# Minibinder substitutions against a PpiC domain-containing protein

The target was a PpiC domain-containing protein from a Planctomycetota bacterium.

Target sequence: MRLMSEPERIEIQHVLVSFKETQVAADRTKEEAETLAAQVLERAKGGDDFTALVREFSDDPVHEEDPSPGVYKMINAGVDGMDFGQVISELNGRAAEKEAELTKKIEEGDLSVDDAQVVMQDFVEELQADAAKRQADTPHPRKAMVAAFGDVGFSLEAGEVGLAVFDDEKSPFGWHIIKRLS

Starting minibinder: VYEEIDKDNIEFVKFFLSSKKGKSVIFPVFEDSYEEEEKEARELKELLSKNFPDVDVKIRPGPSPYLEVKKR

Predicted starting complex, target first:
Amino acid sequence: MRLMSEPERIEIQHVLVSFKETQVAADRTKEEAETLAAQVLERAKGGDDFTALVREFSDDPVHEEDPSPGVYKMINAGVDGMDFGQVISELNGRAAEKEAELTKKIEEGDLSVDDAQVVMQDFVEELQADAAKRQADTPHPRKAMVAAFGDVGFSLEAGEVGLAVFDDEKSPFGWHIIKRLS
Amino acid sequence: VYEEIDKDNIEFVKFFLSSKKGKSVIFPVFEDSYEEEEKEARELKELLSKNFPDVDVKIRPGPSPYLEVKKR
Repeated sequence: MRLMSEPERIEIQHVLVSFKETQVAADRTKEEAETLAAQVLERAKGGDDFTALVREFSDDPVHEEDPSPGVYKMINAGVDGMDFGQVISELNGRAAEKEAELTKKIEEGDLSVDDAQVVMQDFVEELQADAAKRQADTPHPRKAMVAAFGDVGFSLEAGEVGLAVFDDEKSPFGWHIIKRLS
Repeated sequence: VYEEIDKDNIEFVKFFLSSKKGKSVIFPVFEDSYEEEEKEARELKELLSKNFPDVDVKIRPGPSPYLEVKKR
């Protein structure tokens, strides 16, 4: 049952604190995870830099170069129109087109095989960065997320911090300290 | 339909493997429910593992499952 006053779209940031017996298999006991989650929650509510908390404590993997680690965009109802299979097909087409272009230059004597390989490698990395950006900009349907994660996230006001408590069924990966960003 | 999606995913990984700098790529799995996303992630993992024995394919647990392909 959906709450009538909930927003349609939110952006949240979270810290996951997990333990050995979950699928995450973090190197701590359940009791240690519960204690740590309470400490992270207290610091987050106290105004600590949330991105720093994510980098220090989150068991949800982050890339060091990500300026906004642990951020998820969600949509309450409906399905995002993004078809990632179509994105992959489009990117494959662009890669194949580039290969054909470079092959022609090699045949014409305008480019060495070694130089073409470097150009192609750089182009593929550009395409993968584009795919990653499209993925990051696409909101996740709430129903496709861990239930407690969505329930807490959509119950918060912007700027508010909450906690999704570990539960075998509704929050099976551990404790999520959640800040609603928008 | 199914065969075209499988071919596209395989081709995309081939391009990833030709890159010198990339160490991993993430495949988002967008379905209508968490259970469907887990199912699709498992099927994709099986497909890619079969076609690319030189990579590690892992389903990363979290608020939404997704598949990570890493070079060994």

All structures and binding outcomes here were predicted by computation, and none was measured.

## The loops and second helix

The first binder mutant, S19N with S24H, was predicted to be tolerated, ranking about level with the starting design. Loop residue S19 had only grazed the target, whereas N19 rested on target M120 and V124. H24 remained peripheral, and binder F15 and K20 lost contacts, possibly offsetting any gain. The starting design remained the baseline.

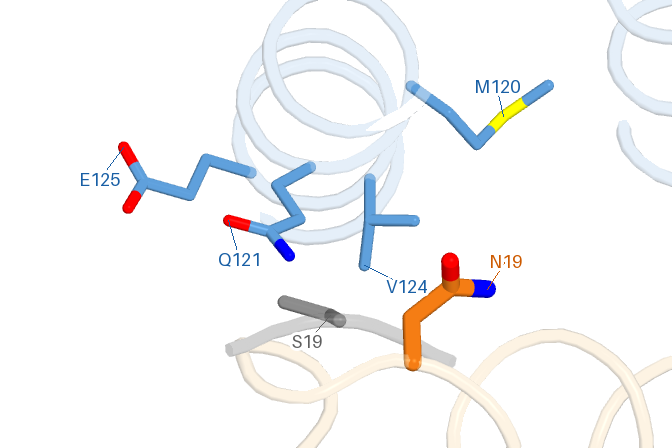
S19N near target M120, Q121, V124 and E125, with the old side chain gray, the new one orange and target residues blue. Here and below, any dashes link polar atoms that lie close in one sampled model; the text counts only contacts that most of the models share.

E37P with P63A was expected to reduce affinity sharply, and no reliable complex was obtained. Binder P63 had nestled among target H14, Y72, F149 and H176, its backbone hydrogen-bonded to target V146. Alanine would fill less of this aromatic pocket, while proline could distort the second helix where binder E37 met target A144. Either might explain the loss.

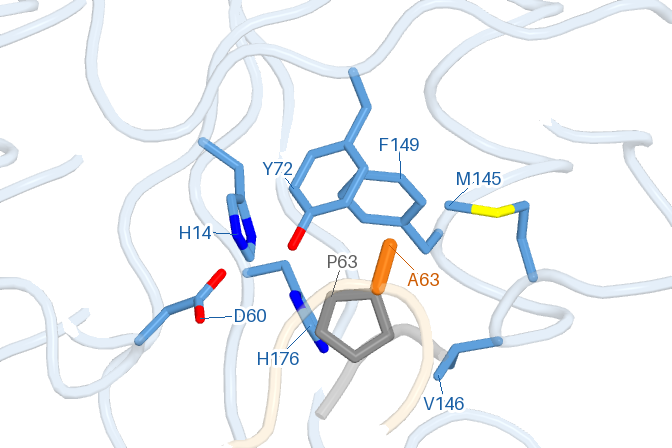
P63A among target H14, Y72, V146, F149 and H176.

Computed binding also fell steeply for N9Q with Y34K, which had no dependable placement. Binder N9 had hardly reached the target, but Y34, in the second helix, had covered target A144, M145, V146 and F173. Exchanging its ring for a flexible, charged chain on that nonpolar patch was the likelier cause.

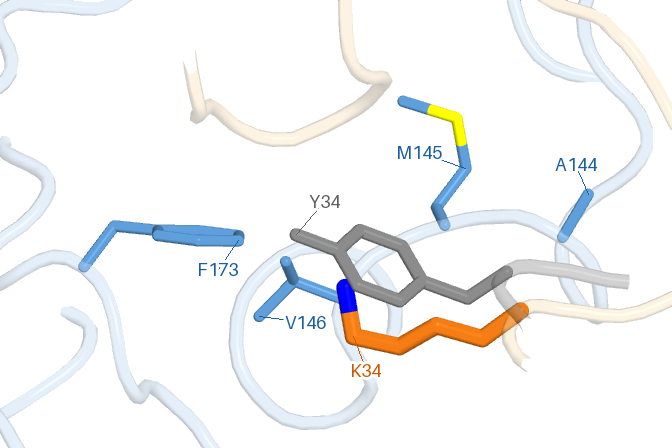
Y34K beside target A144, M145, V146 and F173.

## The first helix and accompanying sites

F12R with D32Y ranked worse, and its binding mode was uncertain. Binder F12 had lain against target I88, L91 and Q128, a largely hydrophobic site probably ill suited to a charge. Loop residue D32 had only brushed target K143, although its substitution may have contributed.

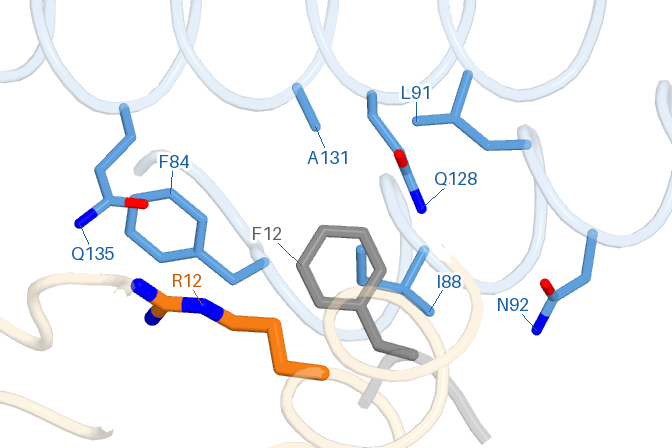
F12R near target I88, L91 and Q128.

F15R with S64A was predicted to bind better and became the baseline. Binder F15 had contacted target N92, A95, M120 and V124. Arginine kept the A95 and V124 contacts, hydrogen-bonded to N92 and formed a salt bridge with target E99. Binder A64 leaned on target M145 as serine had. The new polar interactions or the less polar residue beside methionine could each have helped.

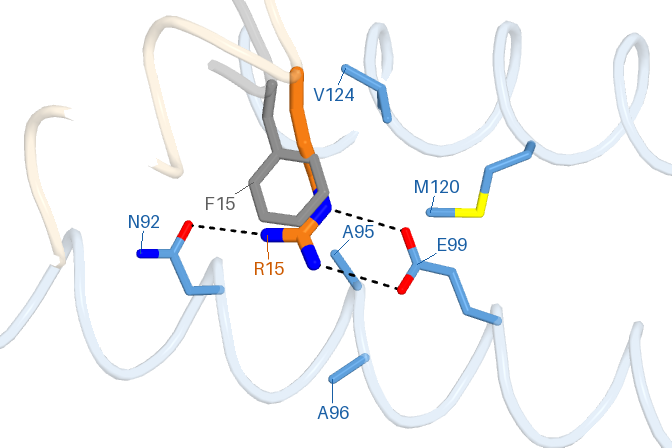
F15R with target N92, A95, E99, M120 and V124.

F12N with Y34H was predicted to be severely damaging, leaving no trustworthy model of the complex. Both substitutions put smaller, more polar side chains on hydrophobic target surfaces, around I88 and L91 for the first and V146 and F173 for the second. Their effects could not be separated.

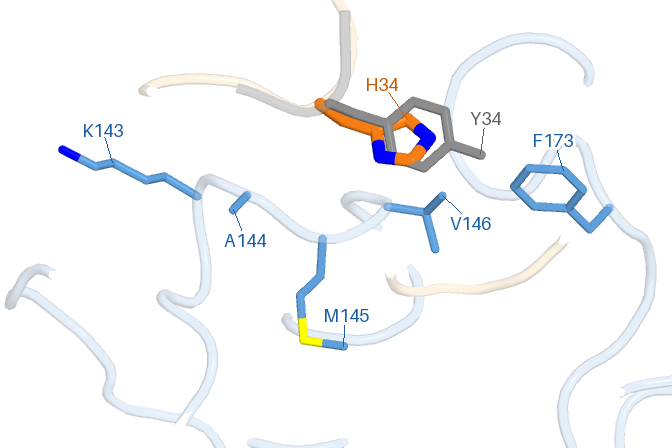
Y34H beside target A144, V146 and F173.

Computed binding went down with R15Q and F16Y. Binder Q15 retained target A95 but gave up the interactions with N92, E99 and V124, while Y16 met target Q128 as phenylalanine had. Binder F12 also slipped off target L91. The thinner contact at position 15 plausibly accounted for the decline.

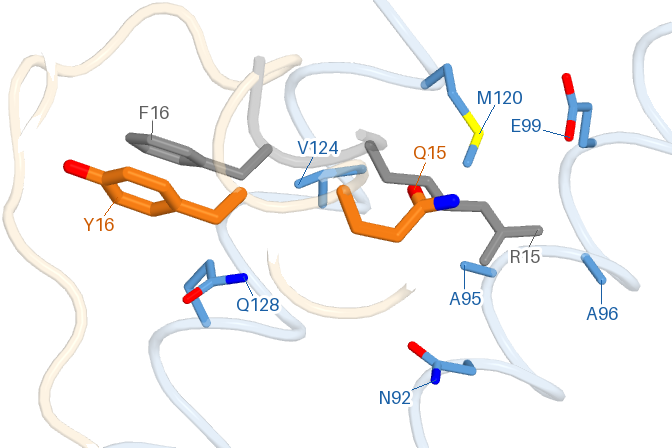
R15Q and F16Y near target N92, A95, E99, V124 and Q128.

F12W with E31N left predicted affinity essentially unchanged and was not retained. Tryptophan preserved the phenylalanine contacts and reached target L127, while binder position 31 stayed at the fringe. Binder D8 gained a hydrogen bond to target S89, but R15 lost its bond to target N92. The site evidently had room for a larger ring.

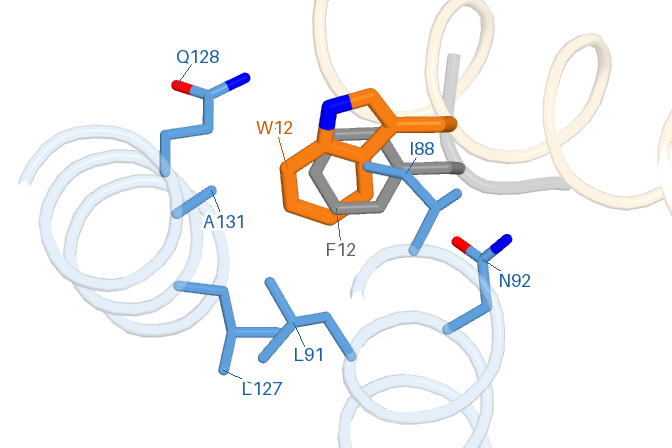
F12W against target I88, L91, L127 and Q128.

D8Y with R15Y ranked far worse and could not be positioned with confidence. Binder D8 had sat against target S89, with a backbone hydrogen bond to target N92, and R15 had paired with target E99. Lost charge pairing or crowding by the tyrosines might have unseated the helix, though a ring at position 15 had fitted in the starting design.

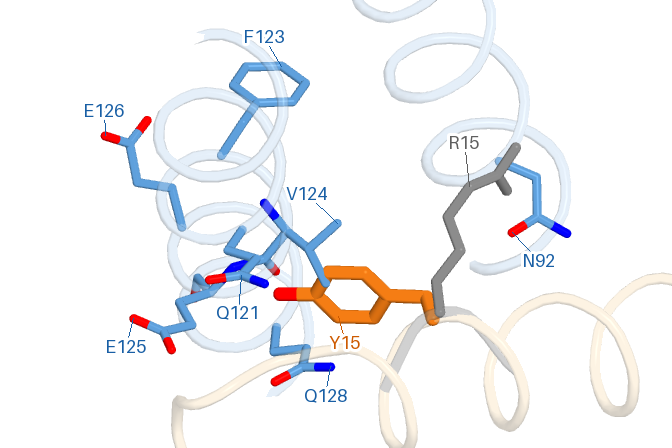
R15Y, laid onto the earlier design's pose, near target N92, V124, E125 and Q128.

## The central loop and helical face

D32L with E68D was predicted to bind worse. Leucine removed a negative charge near target D80 and settled against target K143, while binder position 68 lost its faint touch on target H63. Binder P63 lost target H176, but other contacts formed, including hydrogen bonds. These changes did not clearly explain the result.

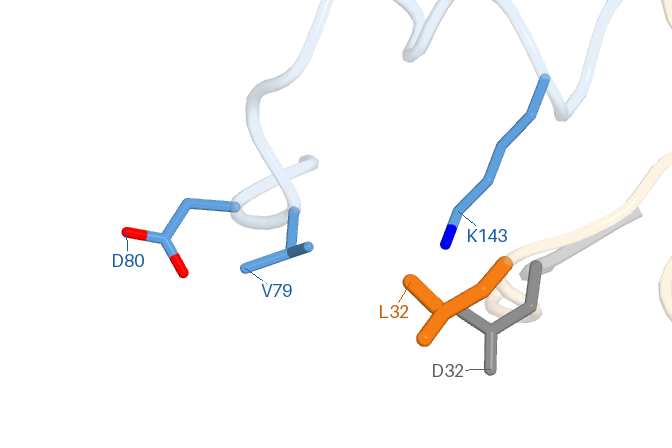
D32L near target V79, D80 and K143.

N9Y with F12W was expected to enhance affinity and became the baseline. Where binder N9 had only skimmed target I88, tyrosine lay across target G85 and I88; glycine leaves room for a ring to approach a helix closely. Binder W12 added target L127 and A131 to the phenylalanine contacts. Since F12W had been neutral alongside E31N, the gain probably required Y9, alone or together with tryptophan.

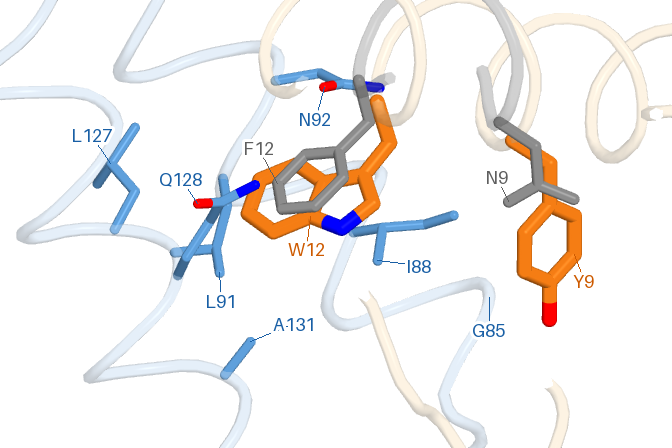
N9Y and F12W against target G85, I88, L91, L127, Q128 and A131.

R15L with F30Q was predicted to be advantageous and replaced the baseline. Leucine, a good helix former, gave up target E99 and V124 and fitted against target N92 and A95. Binder Q30 kept target P141 but released T138 and H140. Nearby, the backbones of binder V25 and F27 gained hydrogen bonds to target Q135, suggesting that the loop had resettled. Neither substitution could be credited alone.

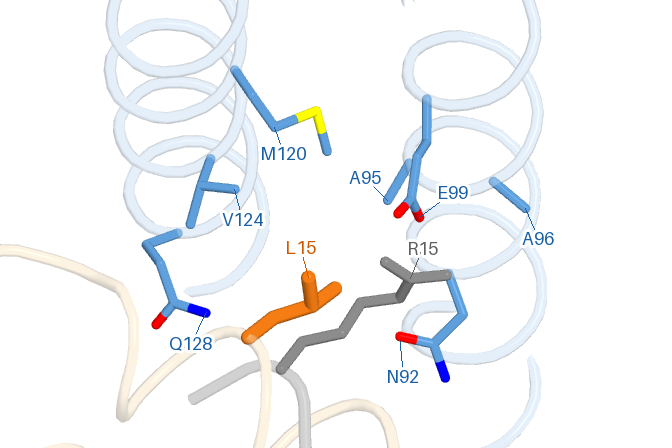
R15L near target N92, A95, E99 and V124.

L15R with P61L ranked worse. Arginine recovered the salt bridge to target E99 but no longer lay against target N92, so the charge pair apparently did not ensure better predicted binding. In the binder's loop, L61 kept target Q23 and F173 but lost V24. Binder K21 also displaced K20 at target E125.

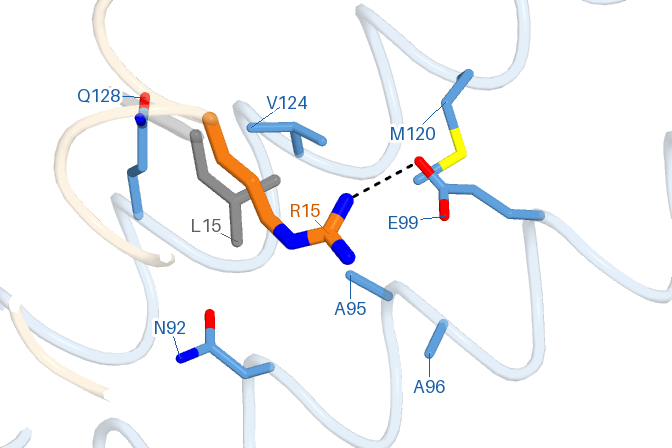
L15R near target N92, A95, E99 and V124.

F16N with Q30F was expected to reduce affinity. Binder N16 hydrogen-bonded to target Q128, which F16 had by then scarcely touched, and F30 spread over target M82, T138 and H140 in place of P141. However, binder S18 and K20 lost backbone hydrogen bonds to target Q121 and E125. Those losses, or asparagine's weak helix preference, may have outweighed the added contacts.

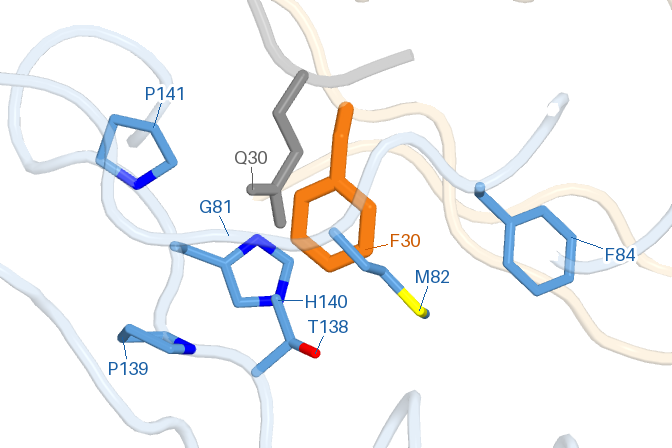
Q30F near target M82, T138, H140 and P141.

Computed binding barely moved for E31N with P61L, and the baseline stood. Binder N31 remained marginal, and L61 again held target Q23 and F173 without V24. This tolerance pointed to L15R as the likelier liability in the earlier P61L mutant. The S18 and K20 hydrogen bonds disappeared here too, so their loss alone seemed insufficient to explain the decline with F16N and Q30F.

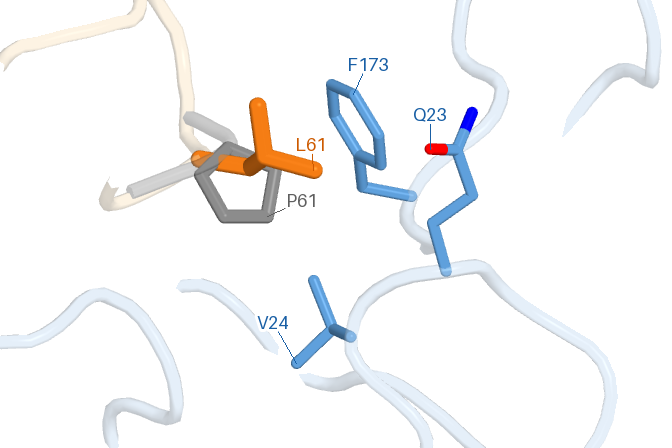
P61L beside target Q23, V24 and F173.

## The interface as a whole

The best design carried N9Y, F12W, F15L, F30Q and S64A. It ranked far better than the start, with a confidently predicted interface.

Best design: VYEEIDKDYIEWVKLFLSSKKGKSVIFPVQEDSYEEEEKEARELKELLSKNFPDVDVKIRPGPAPYLEVKKR

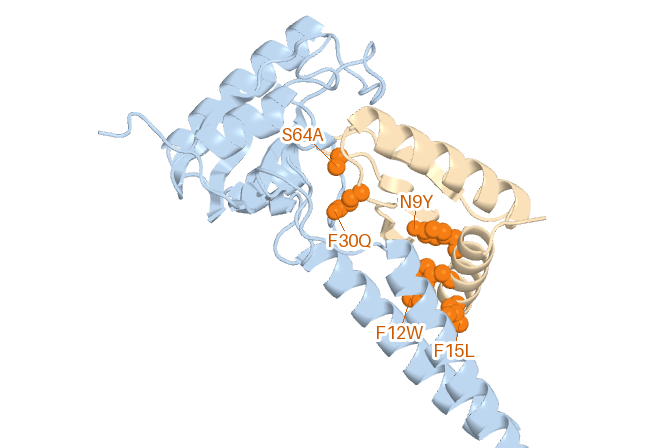
The final complex, with the target pale blue, the binder pale orange and side chains that differ from the start as orange spheres.

The predictions favored a hydrophobic face on the binder's first helix: tyrosine at 9 over target G85 and I88, a large aromatic at 12 against target I88 and L91, and leucine at 15 beside target N92 and A95. A second anchor comprised binder Y34 on target V146 and F173, and binder P63 in the pocket of target H14, Y72, F149 and H176. The favored design also kept D8 against target S89, alanine at 64 on target M145 and glutamine at 30, near backbone hydrogen bonds to target Q135.

Binder positions 19, 24, 31 and 61 appeared tolerant of the substitutions tried. The predictions argued against small polar or charged residues at 12 and 34, shrinking P63, proline in the second helix, and tyrosines at both 8 and 15. Because every mutant paired two substitutions, these single-position preferences remained inferences.